# Side-chain replacements in a nanobody designed against a Streptomyces Lsr2 family protein

Target, an Lsr2 family DNA-binding protein: MTALPGLAALTSLCPPPPVAPPAPDWPLAEGALGMSLPRDYKELVAAYGPGEFCDFLTLYRPGALSEWVDLTGPMPARLRAQLDAVRSAGTGRSAGARSPGEPRCATEDLLVVGVTGNGHYLFWDTRPRNAPDRWTVAVTERLGAPWFTYSGSVTAFLVDVLGGTLHVPLFPRDLLDDGPSFTPSRLRGRVPVTAPSTWSQVSTSTIRTWARANGHDVPDRGRVPVAILEAWEAATHSDRPRGTDLR

Starting binder, a 124-residue nanobody: QVQLQESGGGLVQAGGSLRLSCAASGRSFSKYFMGWFRQAPGKEREFVAAIGSSGDTTYDADSVKGRFAISRDNAKNTVYLQMNSLKPEDTAVYYCAAASFYFDGNDWEPYAYWGQGTQVTVSS

The predicted pose of the binder on its target:
């Protein structure tokens, strides 16, 4: 089976990494979403793996390491709720938060597929549900204004943006100053020295007491070692996605 | 890929002010979502403030709201944290961090790049 024509154009502009992680389990992801996804998107995600285009645009993926870009995580519903709130506030006589060009579809027909470093979200308009390869894309801020709509697929959108034939008014003017690029997540940075949010809410005295009771050698003062913080979290908290896979 | 270097820490009396700087080296600073975190002795690292790549959107932790202001100068590849009305509880190492995508600001997980920190000490 040959790659779709749009993917070939994209890979010529912006080569994928030589080794990408295994593709998502598409039947599992589509089952969780309750819908089929566009073929071009599935091939794009498989070819590139996790990362960002131009150090700016990150596509959502099923089972992403970060819940903030996990297509099957909480963000799609959260963003729909935020859009509903903005749309409800904008239905009065005031022209305040209303946006020309806003897709006419219901918020439940919008499915997030990307996010930028400045809080712009890329959505599919999922109409018609039974023909995902016909879905188009729209870009807006998290608050739902202003909007930019594009009459093509995600892959075609990326080709036009990265090829310089499309300027999205919401995007920075210097987006392509260093040329199109893709940065894989596993090449992005060092192991973070940060704590998960749960242990940021608990005193280090509590964690030291636990650590000593569980046979860890921990200093009486100073920083609690990250290894001990991670061990404490694993023993006491099981329901929060962990950042350990971001390395 | 970006490397981050904080500066501007020091000793200041309560009620005083400091401005922290975070100089970025590498490509594409203008595209990163930037944040400040702090870690006091014996405490967990906590979110302080964040700013979107264009500088139009900012977030502040409740504990610093109204006293601290994050800003950025993309021409100089620098993020700033203006800290006013400082209190002894603001004493901490302050860290600059970068992420390639936007989120609700207060989670450490999306930040892939971190500086080494700068000490701020507020005397009572």
């Amino acid at each position: 089976m040959t790659a779709l024509p749009g993917l070939a154009a994209l890979t010529s502009l912006c080569p994928p990494p030589p080794v990408a992680p295994p593709a998502p389990d598409w039947p599992l992801a589509e089952g969780a979403l309750g819908m089929s996804l566009p073929r071009d998107y599935k091939e794009l995600v498989a070819a590139y793996g996790p990362g960002e285009f131009c150090d700016f645009l990150t596509l959502y993926r099923p089972g992403a390491l970060s819940e903030w870009v996990d297509l099957t995580g909480p963000m799609p519903a959260r963003l729909r709720a935020q859009l509903d709130a903005v749309r409800s506030a904008g239905t009065g006589r005031s022209a305040g938060a209303r946006s020309p060009g806003e897709p006419r579809c219901a918020t439940e027909d919008l499915l997030v597929v990307g996010v930028t470093g400045n809080g712009h979200y890329l959505f599919w308009d999922t109409r018609p549900r039974n023909a995902p390869d016909r879905w188009t894309v729209a870009v807006t801020e998290r608050l739902g204004a202003p909007w930019f709509t594009y009459s093509g697929s995600v892959t075609a959108f990326l080709v036009d943006v990265l090829g310089g034939t499309l300027h999205v008014p919401l995007f920075p003017r210097d987006l392509l100053d260093d040329g199109p690029s893709f940065t894989p997540s596993r090449l992005r940075g060092r192991v973070p020295v940060t704590a998960p949010s749960t242990w940021s809410q608990v005193s280090t005295s509590t964690i030291r007491t636990w650590a000593r009771a569980n046979g860890h050698d921990v200093p009486d003062r100073g920083r609690v070692p990250v290894a001990i913080l991670e061990a404490w979290e694993a023993a006491t908290h099981s329901d929060r996605p962990r950042g350990t896979d971001l390395r | 890929q970006v490397q981050l270097q904080e500066s501007g820490g020091g000793l200041v009396q309560a009620g005083g002010s400091l401005r922290l700087s975070c100089a970025a080296s590498g490509r594409s600073f203008s595209k990163y979502f930037m944040g400040w975190f702090r870690q006091a002795p014996g405490k967990e690292r906590e979110f302080v403030a964040a700013i979107g790549s264009s500088g139009d959107t900012t977030y502040d932790a409740d504990s610093v709201k109204g006293r601290f202001a994050i800003s950025r100068d993309n021409a100089k590849n620098t993020v700033y944290l203006q800290m006013n009305s400082l209190k002894p509880e603001d004493t901490a190492v302050y860290y600059c961090a970068a992420a390639s995508f936007y989120f609700d600001g207060n989670d450490w997980e999306p930040y892939a790049y971190w500086g080494q920190g700068t000490q701020v000490t507020v005397s009572s």

In the starting complex, the binder's CDR1 lay against target D55, F56, D174 and L175, and CDR2 met target G117, N118 and R142. CDR3 reached target E52, T116 and a largely hydrophobic patch formed by T58, W68, V69 and V115. Numbering is sequential along each chain and follows no antibody scheme.

All complexes were modeled, so both the structures and the binding outcomes are predictions, not measurements. Each round altered the best design so far, called the incumbent, and replacements always refer to binder residues.

## Round 1: K31R

K31 in CDR1 packed against target D55, F56 and L175 and hydrogen-bonded to the L175 backbone. With K31R, the binder was predicted to bind more tightly, and it became the incumbent.

Arginine kept those contacts and added hydrogen bonds to the backbones of target C54 and D174. Its branched guanidinium group can probably bridge carbonyls that lysine cannot reach together. The pose shifted, and binder Y102 lost its hydrogen bond to target R142.

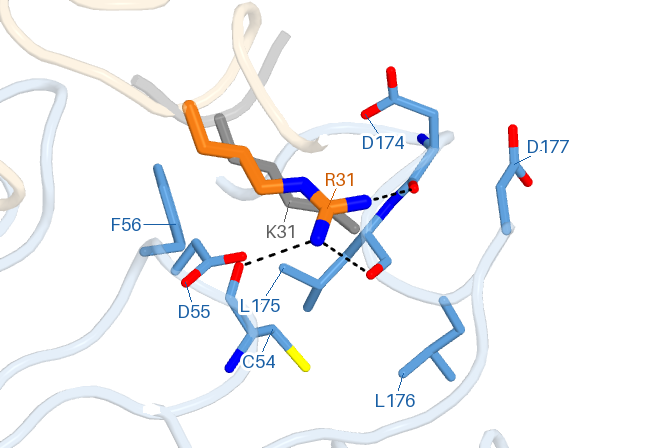
K31R near target C54, D55, F56, D174 and L175, with the old side chain gray, the new one orange and target residues blue. Here and below, any dashes link polar atoms that lie close in one sampled model; some don't hold up in repeat predictions, and the text doesn't count them.

## Round 2: R31G+Y102W

R31 held its new backbone bonds, while Y102 in CDR3 bonded backbone to backbone with target T116 and rested on G119. After R31G+Y102W, the modeled binder held on far more loosely than the incumbent.

No reliable pose emerged. Losing the arginine side chain could explain this, although the bulkier tryptophan may have contributed.

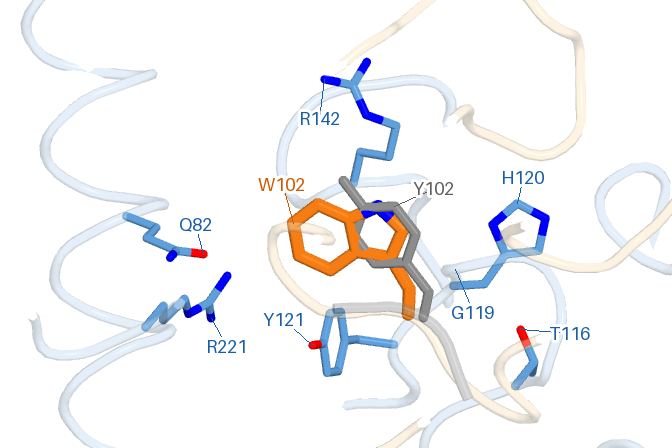
Y102W near target T116, G119, Y121 and R142.

## Round 3: R31W+W108E

R31 lay against target D55, F56 and L175, whereas W108 in CDR3 had no consistent target contact. Introducing R31W+W108E greatly decreased predicted affinity.

The binder could not be placed with confidence. Tryptophan cannot reproduce arginine's hydrogen bonding, making position 31 the likelier cause, but an effect of W108E on loop shape was not excluded.

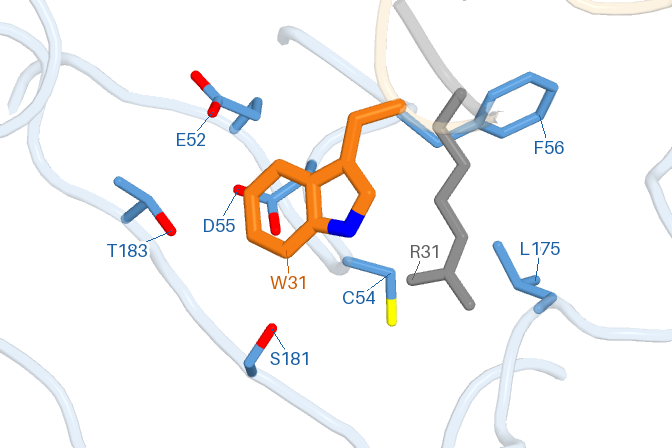
R31W overlaid on the earlier pose, near target C54, D55, F56 and L175.

## Round 4: R31E

R31 bonded to the backbones of target C54, D174 and L175. The binder bearing R31E was predicted to stick far worse than the incumbent.

This replacement alone left the pose uncertain. Glutamate cannot donate hydrogen bonds to carbonyls, and its charge was probably repelled by target D55 and D174.

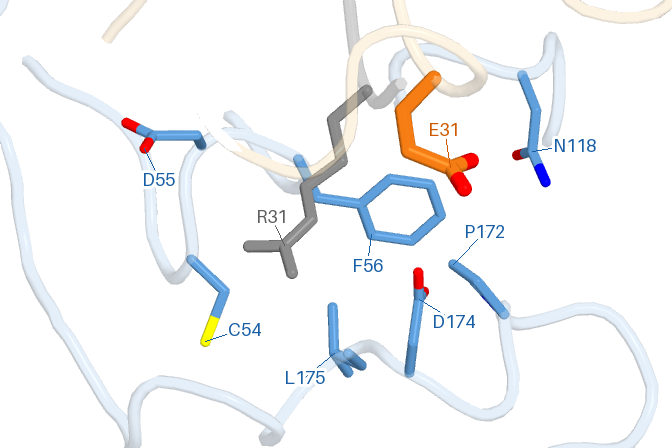
R31E near target C54, D55, D174 and L175.

## Round 5: S30Y+S54G

S30 in CDR1 hydrogen-bonded to target D174, and S54 in CDR2 bonded to target N118 through both backbone and side chain. With S30Y+S54G, the binder appeared to bind less tightly in the model.

Y30 still bonded to D174 and also packed on it and target P172, but G54 made no lasting contact. The pose shifted: binder S28 lost its bond to target D55, and binder S53 traded a bond to N118 for packing. These losses may have outweighed the added packing, though neither replacement was tested alone.

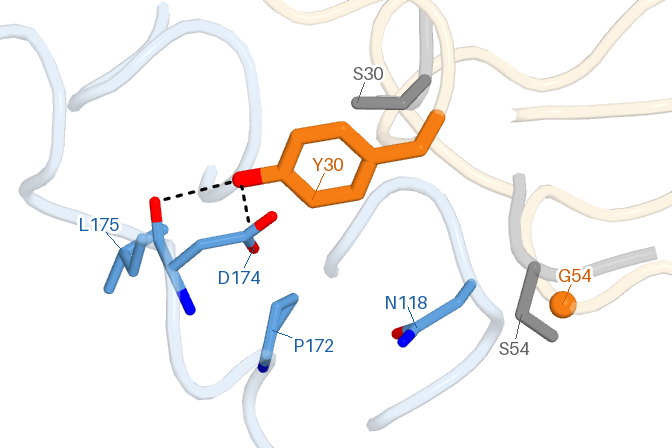
S30Y+S54G near target N118, P172 and D174.

## Round 6: T57E+Y113L

T57 in CDR2 bonded to and packed on target R142, and Y113 in CDR3 lay against target R188. After T57E+Y113L, the predicted hold was far looser than the incumbent's.

No dependable pose was found, even though glutamate might have paired with R142. The cause could not be assigned to either position.

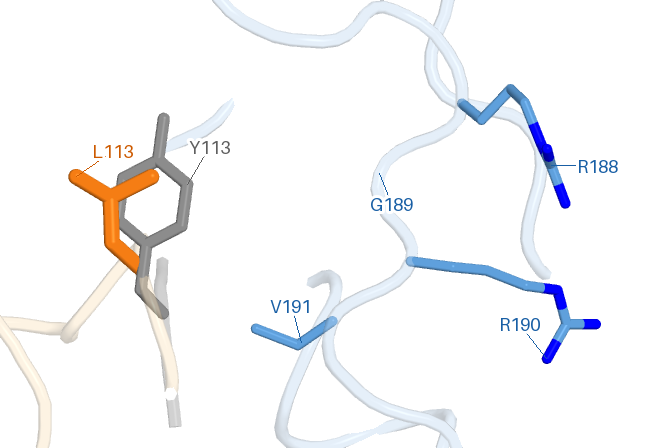
Y113L near target R188, R190 and V191.

## Round 7: F103I

F103 in CDR3 packed on target W68. Introducing F103I increased predicted affinity, and the variant became the incumbent.

I103 also packed on W68, in a shifted pose. The compact, branched side chain may fit the indole better, but the contacts did not explain the gain.

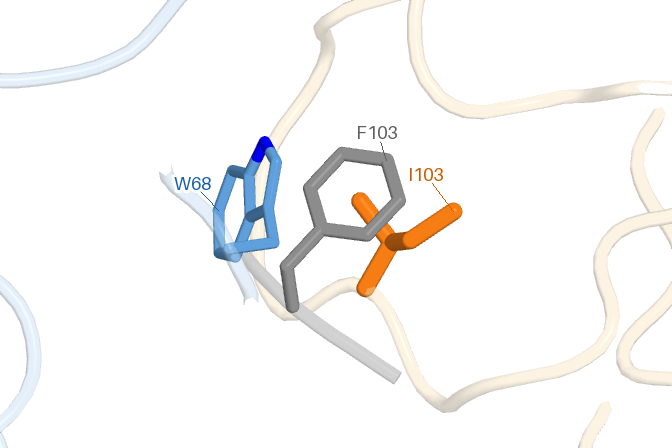
F103I beside target W68.

## Round 8: S28T+F101L

S28 in CDR1 bonded to and packed on target D55, while F101 in CDR3 lay among target T58, W68, V69 and V115. The binder bearing S28T+F101L was expected to stick far worse than the incumbent.

Both changes were conservative, yet the model gave no trustworthy pose. Leucine may have underfilled the hydrophobic patch, or threonine's extra methyl may have crowded D55.

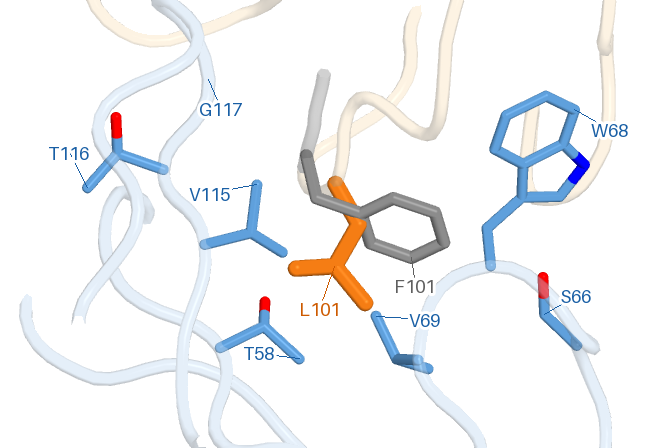
F101L overlaid on the earlier pose, near target T58, W68, V69 and V115.

## Round 9: G52S+Y102F

G52 in CDR2 only grazed target G117 and N118. Y102 bonded to the target T116 backbone and packed on N118, G119, Y121 and R142. With G52S+Y102F, the binder was predicted to bind more tightly, and both replacements were carried forward.

S52 packed on and hydrogen-bonded to N118, while F102 kept only the T116 and G119 contacts. In the shifted pose, binder D104 reached target W68 and binder A112 reached target R186. Binder F33 left target G117, and binder D107 moved away from the like-charged target E67. The new bond and reduced repulsion plausibly helped, but neither replacement could be credited separately.

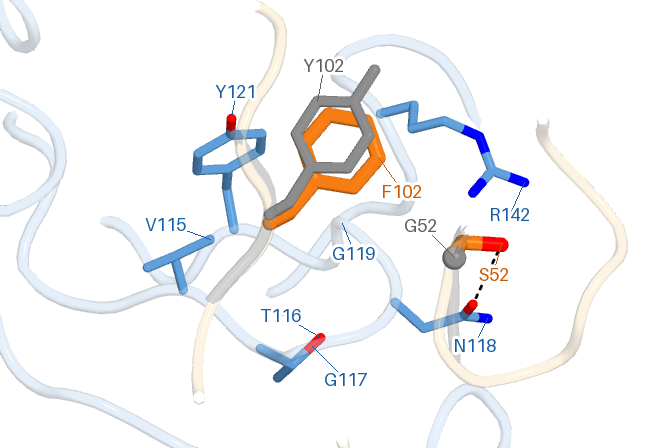
G52S+Y102F near target T116, N118, G119 and R142, with the old binder overlaid on the new pose.

## Round 10: R31L

R31 combined backbone hydrogen bonds with packing on target D55, F56 and L175. After R31L, the modeled binder held on far more loosely than the incumbent.

Leucine touched only target F56 and P172. As the pose shifted, binder S28 lost target D55, although binder S30 gained a bond to target D174. Hydrophobic packing apparently could not substitute for arginine's polar, charged tip.

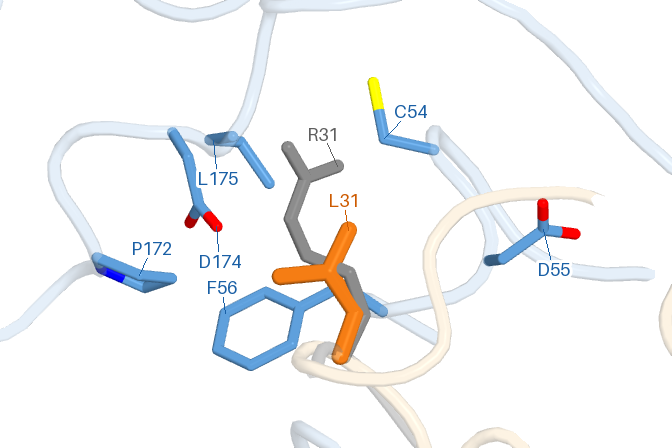
R31L near target D55, F56, P172 and L175, with the old binder overlaid on the new pose.

## Round 11: S100T

S100 in CDR3 bonded to and packed on target E52. Introducing S100T decreased predicted affinity.

Threonine made the same contacts, so they offered no explanation. Its added methyl may have been awkward in a confined space.

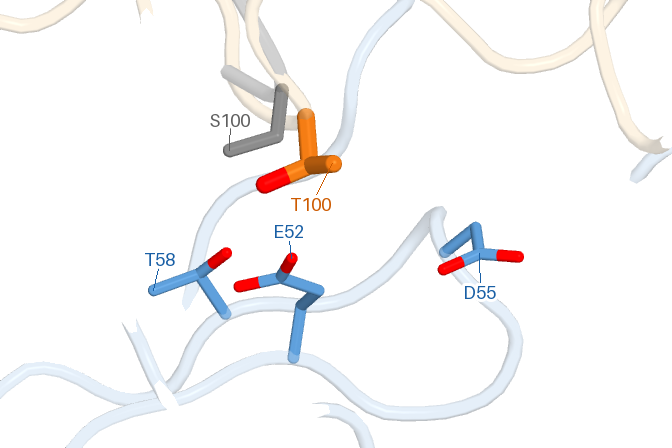
S100T near target E52, D55 and T58.

## Round 12: Y32P

Y32 in CDR1 packed on target D55. The binder bearing Y32P was predicted to stick far worse than the incumbent.

Its placement was unresolved. Proline removes the aromatic ring and restricts the backbone, which may have displaced the neighboring R31.

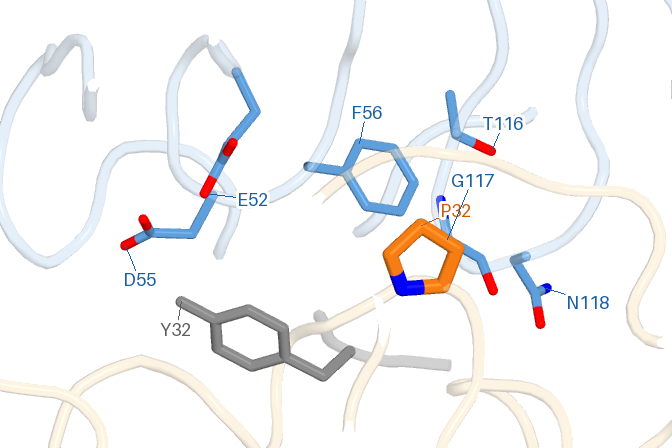
Y32P overlaid on the earlier pose, near target E52, D55 and F56.

## Round 13: S54I+D107T

S54 hydrogen-bonded to target N118, and D107 in CDR3 scarcely reached target W68. With S54I+D107T, the binder appeared to bind far less tightly in the model.

T107 packed on W68, but I54 merely brushed N118. The pose shifted, pulling binder D104 and P110 off W68 and A112 off target R186, despite new contacts from binder S30 and F33. As in round 5, losing the serine's bonds was a plausible but unisolated cause.

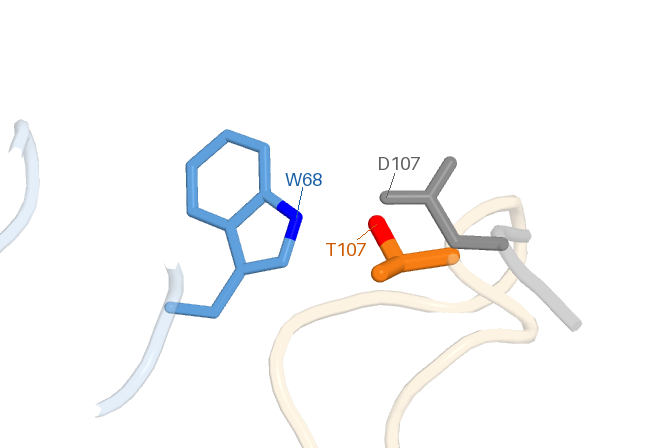
D107T beside target W68, with the old binder overlaid on the new pose.

## Round 14: S28D+R31F

S28 and R31 both touched target D55, with R31 also bonding to the nearby target backbone. After S28D+R31F, the predicted hold was far looser than the incumbent's.

No convincing pose formed. Phenylalanine lacks hydrogen-bond donors in its side chain, and aspartate would bring negative charge beside D55, so either could have been responsible.

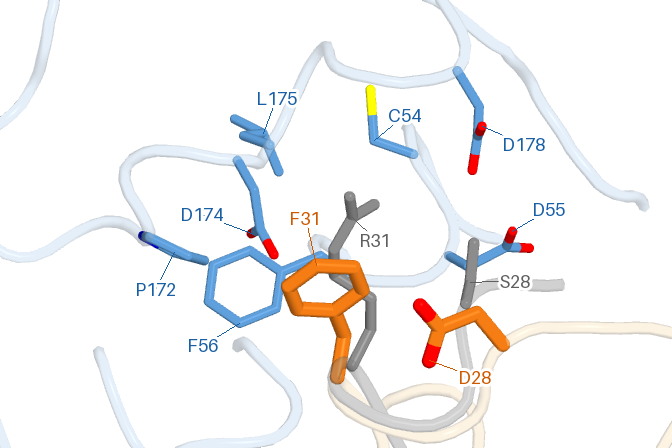
S28D+R31F overlaid on the earlier pose, near target D55, F56, D174 and L175.

## Round 15: Y111N

Y111 in CDR3 made only marginal contact with target L187. Introducing Y111N decreased predicted affinity.

N111 lightly touched target S185 and R188, and the pose shifted. Binder S30 and F33 gained contacts, but F101 left target W68, and F102 lost target T116 and G119. The tyrosine may therefore have supported the shape of CDR3.

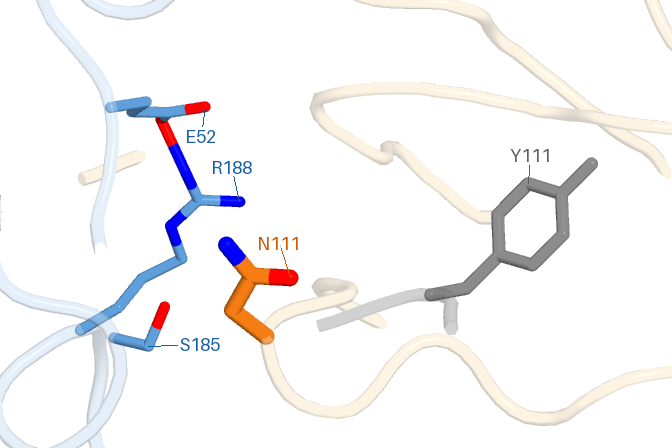
Y111N near target S185 and R188, with the old binder overlaid on the new pose.

## Round 16: S100D

S100 hydrogen-bonded to target E52. The binder bearing S100D was expected to stick far worse than the incumbent.

The pose could not be established. Aspartate probably replaced a favorable hydroxyl bond with repulsion between carboxylates. Together with S100T, this suggested a position sensitive to both size and charge.

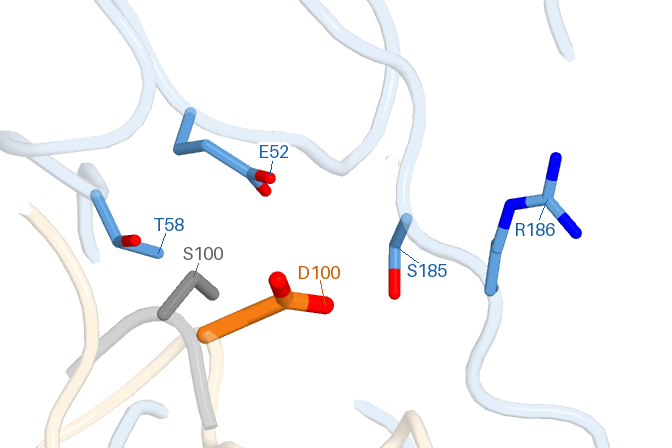
S100D overlaid on the earlier pose, near target E52 and T58.

## Final design: K31R+G52S+Y102F+F103I

The best design came from round 9. It had a confidently modeled interface and was predicted to bind far better than the start.

Final binder: QVQLQESGGGLVQAGGSLRLSCAASGRSFSRYFMGWFRQAPGKEREFVAAISSSGDTTYDADSVKGRFAISRDNAKNTVYLQMNSLKPEDTAVYYCAAASFFIDGNDWEPYAYWGQGTQVTVSS

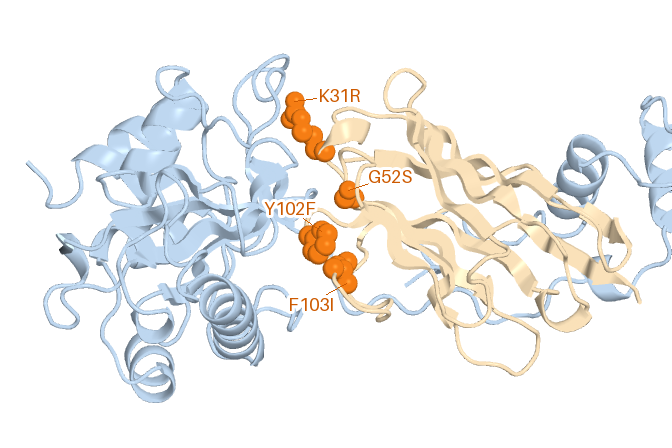
The final complex, with the target pale blue, the binder pale orange and side chains that differ from the start as orange spheres.

## What the target wants from a binder

The predictions favored arginine at binder position 31, donating hydrogen bonds to the target backbone at C54, D174 and L175. They also favored serine at binder position 100 against target E52. Serines at binder positions 28, facing target D55, and 52 and 54, facing target N118, were consistent with a preference for small hydroxyl side chains, though these were only varied in pairs.

In CDR3, the favored design placed F101 in the hydrophobic patch around target W68 and V115, the F102 backbone against target T116, and I103 on W68. Of these, only the isoleucine's benefit was isolated. Binder Y32 and Y111 appeared worth keeping, possibly for loop shape. Framework contacts, such as binder L11 on target W199, were present but untested.

The predictions argued against acidic residues facing target E52, D55 or D174, hydrophobic substitutes for R31, extra bulk at binder position 100 and proline at binder position 32.